# Design review: a helical minibinder against RimM

This site on the ribosome maturation factor RimM posed a mixed chemical problem. Its strands presented aromatic rings, histidines and basic side chains close together, with a valine-rich, partly acidic region alongside. A binder had to cover nonpolar surface while leaving the neighboring charges paired or solvated.

Target sequence: MPGPQEAEWTPIGRIVGVFGLQGGLKVEPLTNFATRFEVGARLFLGGKEHRIHKVHWHGQQVRIHIDGVETVEAAEVLRGQMLNVPAADKPKLAKDEFRVVDLIGCEVITADGQSLGALEDVVASPAQDLLKVGEILIPMSKTFVKKIDLDNRTITVELIPGMLNEEDAIVS

Starting binder, 69 residues: SVEELVARIMADVGAFSREELRQILARFEREFDRAERRDPALVDRLFDGMRVIRQYLNRRYGDPLGLNQ

Predicted complex (target, then binder):
């Protein structure tokens, strides 16, 4: 295993098995960001960089091939090892896929830069989820949410006229 | 055979309907599990077939590629 330098590395998955003749790896993800496991994605095993060149998802398991691991023997040595990225390497957002835990605490700002405060909660509803910041409820849709930037921990919203006062926070 | 079906998928995945591809994908997953240590060459071919099917279903019909939240 790589050393215990958590500040340097973020684990993204564990190799739980191998398959095929060409170094296939079965991985249990430790991340909610599917872009960590895309063709071309960079990852590290024991401090060595690899890139993913084939991906197939089945349920919660991802099956991958990475450069430099191209035989059964090479893959078997890796069983049980953690796949990592540098701690500074922030995940790319999957289109319209977000975890509530990653959004809580992000600064909610308008397109012109006005801060509405930190996101407090995401409230589920039958039609769509609602972002709660103070007394404001903002539908989580492309109409209102223009950008989610987890690297800078900001959520950019575009409100309709009058949404900033208490009585107009939810206007259809 | 399953190998013939993989070859047909690799040659022309678009020749199959959405429902046929979903059924074939499920079959390929079962055959992958059965063949895993006994026929790793077949496992590689099944893996490629499953990737082609899932990519096609995503591009054509918007079916998911991977991990959900």
């Amino acid at each position: 295993m790589p050393g215990p330098q958590e500040a340097e590395w973020t684990p993204i998955g564990r190799i739980v098995g191998v398959f095929g003749l060409q170094g296939g790896l079965k991985v249990e993800p430790l991340t909610n960001f599917a872009t960590r496991f895309e063709v071309g994605a960079r990852l590290f095993l024991g401090g060595k960089e690899h890139r993913i060149h084939k991906v197939h998802w089945h349920g919660q398991q991802v099956r991958i091939h990475i450069d430099g691991v191209e035989t059964v023997e090479a893959a078997e040595v890796l069983r049980g090892q953690m796949l990592n990225v540098p701690a500074a390497d922030k995940p790319k957002l999957a289109k319209d896929e977000f975890r509530v835990v990653d959004l809580i605490g992000c600064e909610v700002i308008t397109a012109d830069g006005q801060s509405l405060g930190a996101l407090e909660d995401v409230v589920a509803s039958p039609a769509q989820d609602l972002l709660k910041v103070g007394e404001i409820l903002i539908p989580m849709s492309k109409t209102f949410v223009k950008k989610i930037d987890l690297d800078n921990r900001t959520i950019t919203v575009e409100l309709i006229p009058g949404m900033l006062n208490e009585e107009d926070a939810i206007v259809s | 055979s399953v190998e013939e079906l993989v070859a047909r998928i690799m040659a022309d995945v678009g020749a199959f309907s959405r429902e046929e591809l979903r059924q074939i994908l499920a079959r390929f997953e079962r055959e992958f599990d059965r063949a895993e240590r006994r026929d790793p060459a077949l496992v590689d071919r099944l893996f490629d077939g499953m990737r082609v099917i899932r990519q096609y279903l995503n591009r054509r019909y918007g079916d998911p590629l991977g991990l959900n939240q």

The structures and binding effects described here are plausible, but all were computed rather than measured.

The starting binder engaged RimM through its second and third helices, which lay across the target's Phe19, His56 and Arg63. In each round a script edited the current lead, meaning the best design up to that point.

## The end of helix 3 and the tail

Round 1 changed the binder's asparagine 58 to lysine, leucine 65 to tyrosine and leucine 67 to glutamate. Asn58, on helix 3, had no lasting partner. In the tail, both leucines grazed target Trp57, and Leu67 also brushed target Ala34 and Gln60. For these edits, predicted binding was higher, and the variant became the current lead.

Binder Lys58 formed a salt bridge with target Glu97, while the new tail residues made no stable contact. Binder Tyr56 now lay against target Ala124, and binder Arg59 gained a backbone hydrogen bond with target Val100 and a salt bridge with target Asp129. The new charge pairs may have secured the end of the helix, although no single edit could be credited.

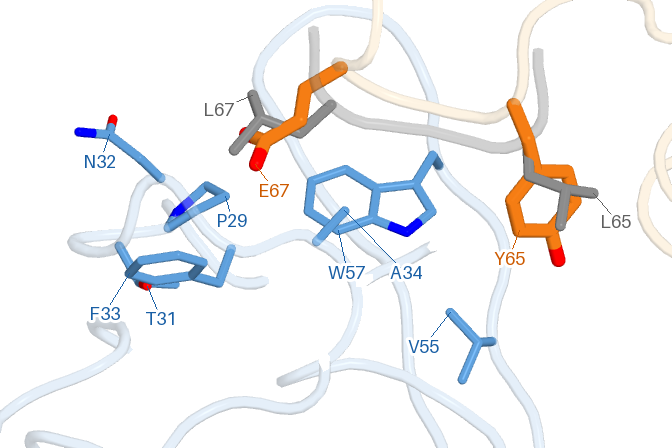
Leucine 65 to tyrosine and leucine 67 to glutamate near target Ala34 and Trp57, with the old binder laid onto the new pose, old side chains gray, new ones orange and target residues blue. Throughout, dashed lines are the polar contacts of just the one model drawn; the text follows the consensus of the predictions, so the two can differ.

## The helices against the strands and Gly20 loop

Round 2 changed the binder's glutamate 29 to glutamine, alanine 41 to glutamate and glutamine 55 to glutamate. From helix 2, Glu29 had hydrogen-bonded to target His56 and His58 and paired with target Arg63. On helix 3, Ala41 had skimmed target Leu21, and Gln55 had no regular partner. The thing to know about these edits is that they greatly weakened the predicted interaction, and they were dropped.

No reliable bound arrangement emerged. Removing the charge that faced target Arg63 was one possible cause, confounded here by the other edits.

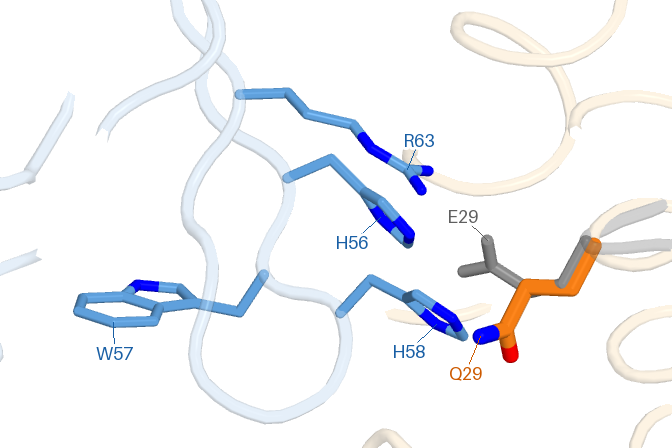
Glutamate 29 to glutamine, laid onto the earlier pose beside target His56, His58 and Arg63.

Round 3 changed the binder's valine 43 to alanine and glutamate 67 back to leucine. Val43, on helix 3, had rested on target Phe19 and Gly20, whereas Glu67 had no settled contact. The predicted outcome was a large loss of affinity, and the current lead stood.

The variant could not be placed with confidence. Since the starting design had docked with Leu67, suspicion fell on the alanine, which was probably too short to cover the target's phenyl ring.

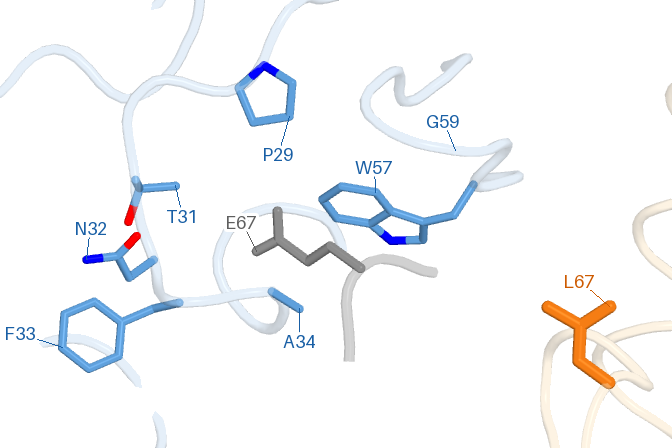
Glutamate 67 to leucine, laid onto the earlier pose near target Ala34, Trp57 and Gly59.

Round 4 changed aspartate 48 to glutamate, arginine 54 to methionine and tyrosine 56 to methionine, all on binder helix 3. The old residues had, respectively, paired with target Lys54, hydrogen-bonded to the backbone of target Trp57 and leaned on target Ala124. The variant's modelled interaction lost much strength against the current lead, and it was set aside.

Its position on RimM was uncertain. A longer acid may have misaligned the salt bridge, and methionine could not replace arginine's hydrogen bond, but these effects were not separated.

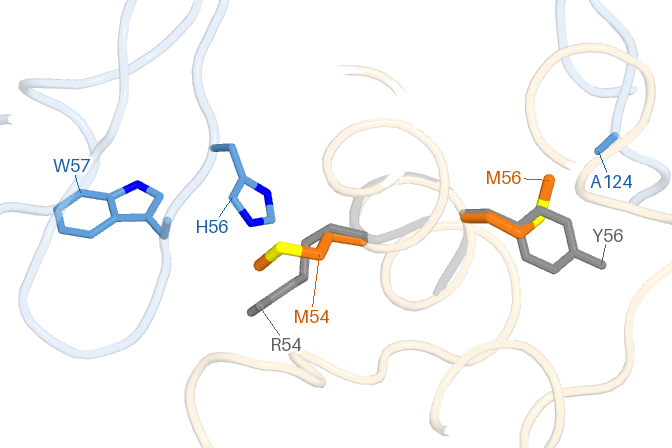
Arginine 54 and tyrosine 56 to methionine, laid onto the earlier pose with target His56, Trp57 and Ala124.

Round 5 changed the binder's glutamate 36 to aspartate and glycine 62 to proline. Glu36, on helix 2, had formed a salt bridge with target Lys26, and Gly62, in the tail, had just reached target Arg99. With these edits, the binder was predicted to bind about as tightly as the current lead, which was retained.

The shorter acid kept the bridge, suggesting some tolerance for length there. The pose shifted, and binder Tyr56 and Arg59 lost the contacts acquired in round 1, so those contacts were an imperfect guide to the outcome.

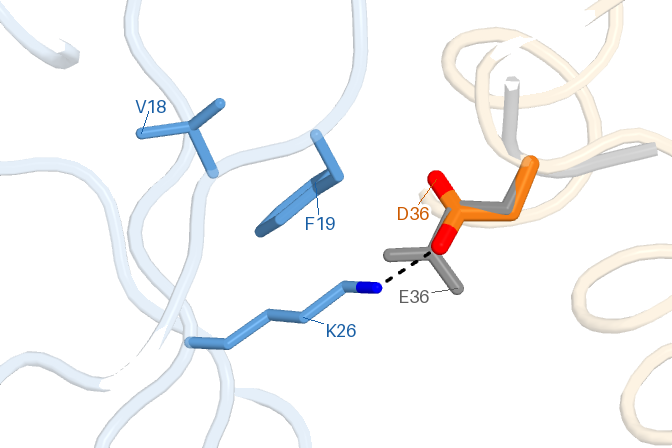
Glutamate 36 to aspartate near target Phe19 and Lys26, with the old binder laid onto the new pose.

Round 6 changed the binder's phenylalanine 32 to glutamine, aspartate 44 to methionine and glutamate 67 to isoleucine. Phe32, on helix 2, had covered target Phe19 and Arg63. Asp44, on helix 3, had sat against target Gly20 and hydrogen-bonded to the backbone of target Leu21, while Glu67 had been unengaged. Modelling suggested that these edits severely hindered recognition, and none was kept.

No dependable complex was found. Losing the aromatic packing, or the carboxylate's bond to the target backbone, could each have contributed.

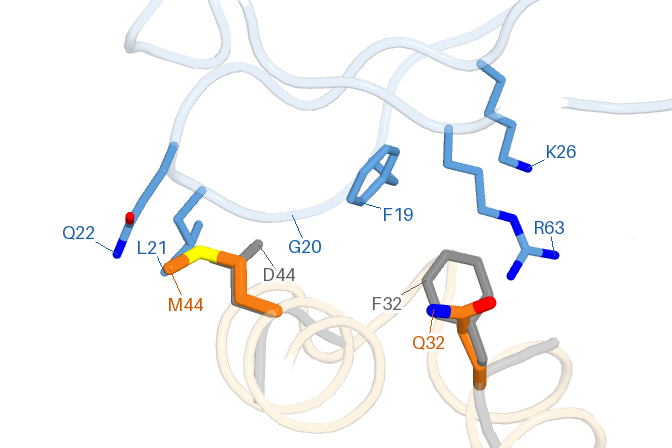
Phenylalanine 32 to glutamine and aspartate 44 to methionine, laid onto the earlier pose with target Phe19, Gly20, Leu21 and Arg63.

## Around target Phe19 and Arg63

Round 7 changed the binder's phenylalanine 32 to glutamate and lysine 58 to arginine. The ring had lain on target Phe19 and Arg63, and the lysine had paired with target Glu97. For this pair, predicted binding was far lower, and the current lead stayed.

In a shifted pose, binder Glu32 formed a salt bridge with target Arg63 but left target Phe19, and binder Arg58 scarcely reached target Glu97. Binder Glu29 also lost its hydrogen bond to target His58. The new bridge apparently did not repay the packing and polar contacts given up.

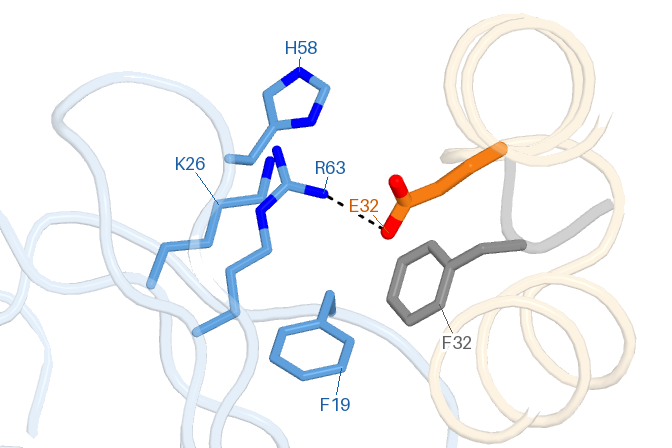
Phenylalanine 32 to glutamate among target Phe19, Lys26, His58 and Arg63.

Round 8 changed proline 40 to threonine and phenylalanine 47 to histidine on binder helix 3. Pro40 had nestled against target Gly20 and Leu21, and Phe47 had sat among target Phe19, Lys54, His56, Arg63 and His65. The main point about these edits was that they sharply weakened the computed interaction, so both were discarded.

The variant had no trustworthy pose. A smaller, more polar ring may have filled the site poorly, and removing proline may have loosened the fit at the start of the helix.

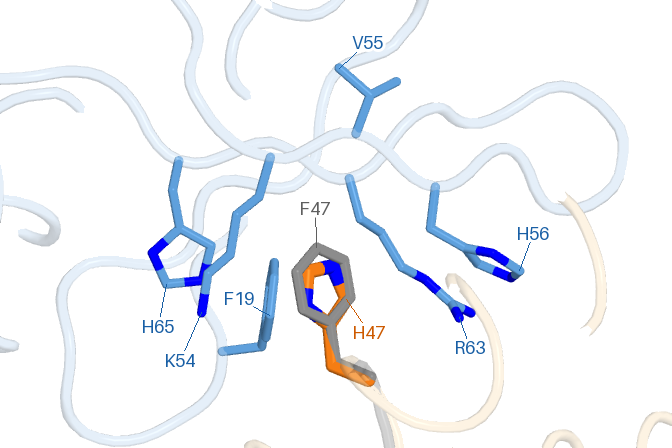
Phenylalanine 47 to histidine, laid onto the earlier pose among target Phe19, His56, Arg63 and His65.

Round 9 changed the binder's glutamate 29 to aspartate, aspartate 44 to glutamate and arginine 54 to lysine. Glu29 had engaged target His56, His58 and Arg63, while Asp44 and Arg54 had bonded to the target backbone at Leu21 and Trp57, respectively. The predicted result was a large loss of affinity, and the edits were not carried forward.

Both backbone bonds survived, and binder Glu44 added a hydrogen bond to target His65. Binder Asp29, however, held only target His58. Every charge had been conserved, which pointed to geometry, perhaps the shorter reach at position 29.

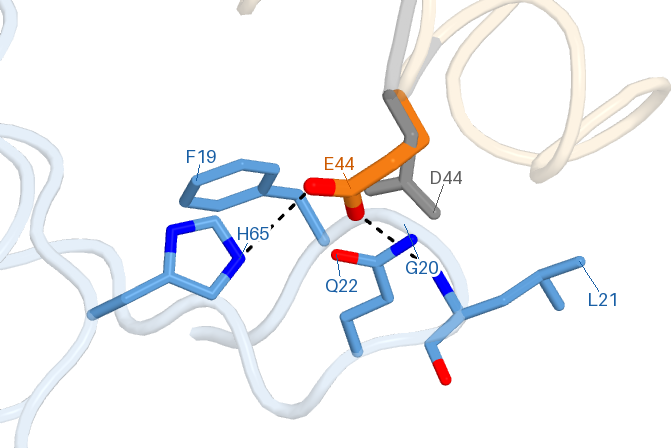
Aspartate 44 to glutamate beside target Leu21, Gln22 and His65.

Round 10 changed only the binder's glutamate 29 to glutamine, replacing the acid that linked target His56, His58 and Arg63. This variant's predicted interaction lost a great deal of strength against the current lead, and it was rejected.

It could not be docked convincingly, so this edit alone sufficed to reproduce the outcome of round 2. Glutamine has nearly glutamate's shape, which suggested that the site favored the carboxylate's charge and its two hydrogen-bond acceptors.

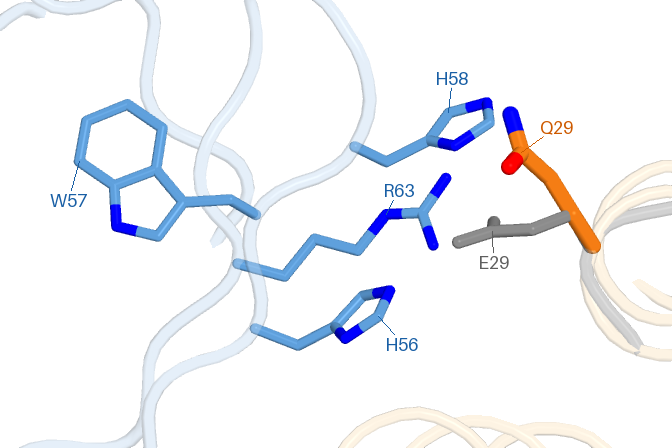
Glutamate 29 to glutamine, superposed on the earlier pose with target His56, Trp57, His58 and Arg63.

Round 11 changed the binder's leucine 25 to asparagine, phenylalanine 47 to tyrosine and glutamate 67 to arginine. Leu25, on helix 2, had lightly met target His56, Phe47 had filled the space by target Phe19 and His65, and Glu67 had no fixed partner. With these edits, the binder was expected to bind far more loosely, and the current lead remained.

No clear binding mode resulted. Tyrosine's hydroxyl may have been crowded or buried without a partner, though the other edits could have shared the blame.

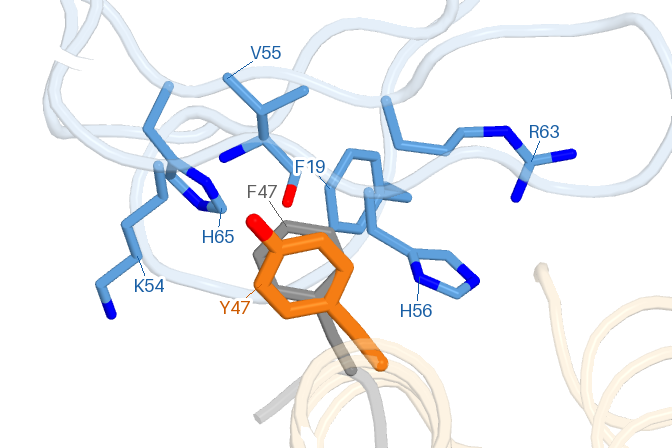
Phenylalanine 47 to tyrosine among target Phe19, Lys54, His56, Arg63 and His65.

## The Val100 patch and the His56 strand

Round 12 changed arginine 60 to tyrosine and tyrosine 61 to arginine at the end of binder helix 3. Arg60 had touched target Val100, paired with target Asp121 and bonded to the backbone of target Val122. Tyr61 had grazed target Arg99 and Val101. Modelling suggested that the swap hindered recognition, and it was not kept.

The pose shifted, with binder Arg61 lying along target Glu97, Phe98 and Arg99, and binder Tyr60 only skimming target Val122 and Asp129. Binder Arg59 lost its backbone bond to target Val100. The new packing probably fell short of replacing the lost polar contacts.

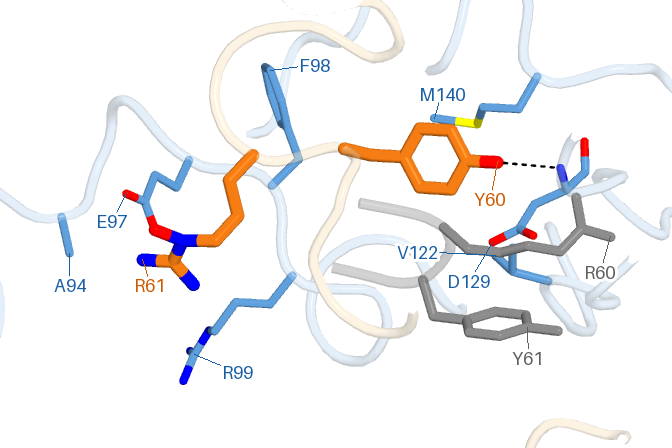
Arginine 60 to tyrosine and tyrosine 61 to arginine near target Glu97, Arg99 and Val122, with the old binder laid onto the new pose.

Round 13 changed arginine 51 to histidine on binder helix 3. The arginine had stretched over target Lys54, Val55 and His56, close to the lysine's like charge. For this edit, predicted binding was lower, leaving the current lead in place.

Binder His51 touched target Lys54 and hydrogen-bonded to the backbone of target Val55. However, binder Arg54, Tyr56 and Arg59 lost their respective contacts with target Trp57, Ala124 and Val100. Those losses may have outweighed the relief of charge repulsion.

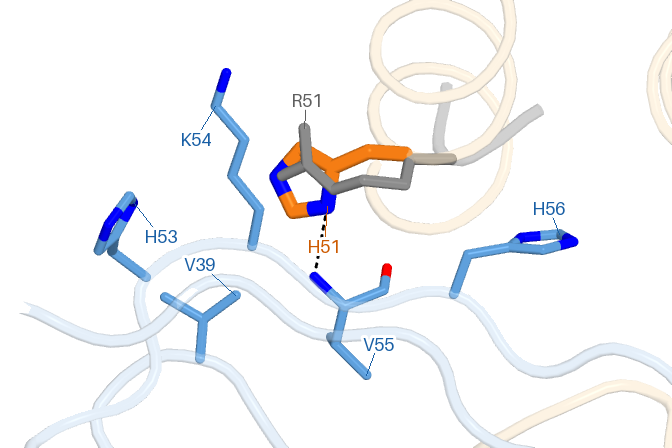
Arginine 51 to histidine beside target Lys54, Val55 and His56.

Round 14 changed arginine 54 to serine on binder helix 3, replacing a side chain that had hydrogen-bonded to the backbone of target Trp57. The thing to know about this edit is that it strengthened the predicted interaction, and the variant became the current lead.

Binder Ser54 made only glancing contact with target His56. Binder Lys58 lost its bridge to target Glu97, and binder Arg59 and Arg60 lost contacts with target Val100. The contacts did not explain the gain.

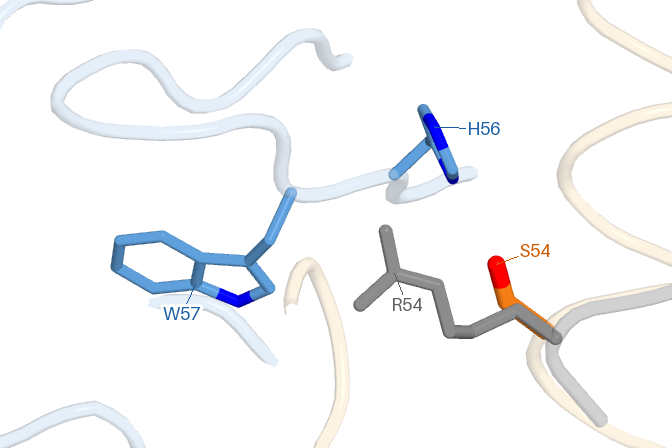
Arginine 54 to serine beside target His56 and Trp57.

Round 15 changed the binder's glutamate 29 to glutamine in this new background, where the acid had bonded to target His58 and paired with target Arg63. The predicted outcome was a large loss of affinity, and glutamate was retained.

The binder adopted a different pose, with Gln29 merely brushing target Pro11. This supported the inference that the carboxylate helped position the whole binder.

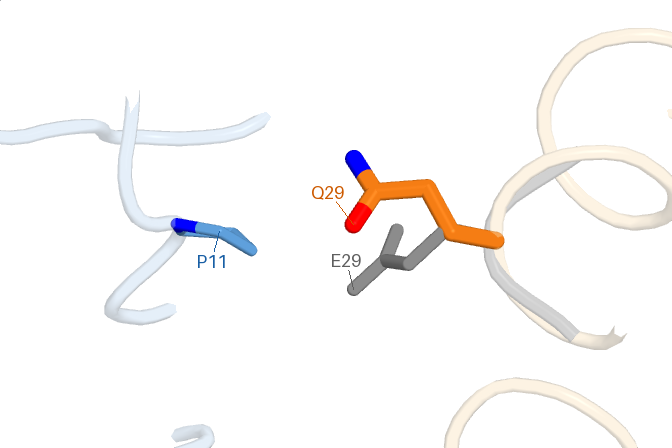
Glutamate 29 to glutamine near target Pro11, with the old binder laid onto the new pose.

Round 16 changed the binder's arginine 51 to histidine and arginine 60 to tyrosine. Arg51 had still lain over target Lys54, Val55 and His56, while Arg60 had only faint contact with target Val101. The variant's modelled interaction gained strength over the current lead, and both edits were kept.

Binder His51 bonded to the backbone of target Val55. Binder Tyr60 covered target Val100 and Val101, making a backbone-to-backbone hydrogen bond with the latter, and binder Arg59 regained its bond to target Val100. Both edits had appeared in poorer variants before. With Ser54 present, binder Arg60 had little left to lose, and Tyr61 was retained this time, which may explain the reversal. Neither edit was tested alone in this background.

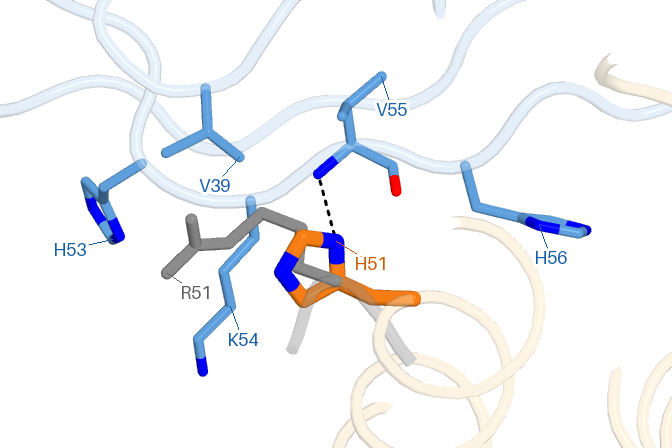
Arginine 51 to histidine alongside target His53, Lys54, Val55 and His56.

## The whole interface

The round 16 design was the best overall, with a confidently modelled interface and far better predicted binding than the start. It carried His51, Ser54, Lys58, Tyr60, Tyr65 and Glu67.

Final binder: SVEELVARIMADVGAFSREELRQILARFEREFDRAERRDPALVDRLFDGMHVISQYLKRYYGDPYGENQ

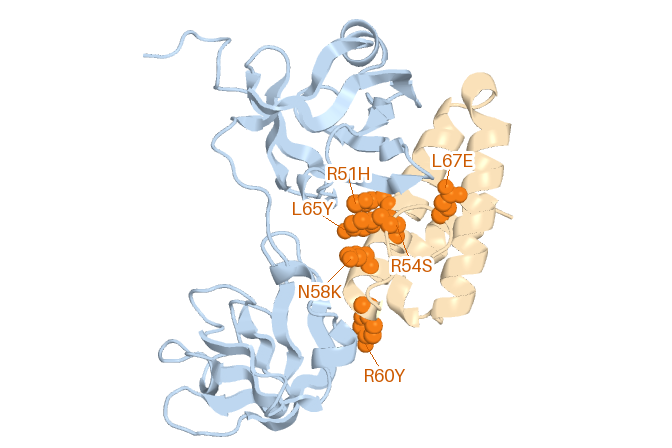
The whole final complex, with the target pale blue, the binder pale orange and side chains that differ from the start shown as orange spheres.

The predictions favored a glutamate at binder position 29, facing target His56 and His58. This was the best-isolated preference, although its salt bridge to target Arg63 was absent from the final model. They also favored nonpolar cover for target Phe19 from binder Phe32, Val43 and Phe47, with binder Pro40 and Asp44 against the target's Gly20 loop, though that evidence came from combined edits. Acids at binder positions 36 and 48 matched target Lys26 and Lys54.

Farther along helix 3, the favored combination was a small serine at 54, a histidine at 51 bonding to the target backbone, and a tyrosine at 60 over the target's valines, beside binder Arg59 paired with target Asp129. The predictions argued against neutralizing binder Glu29 and, less directly, against shortening it, shrinking Val43 or putting more polar side chains at positions 32 and 47.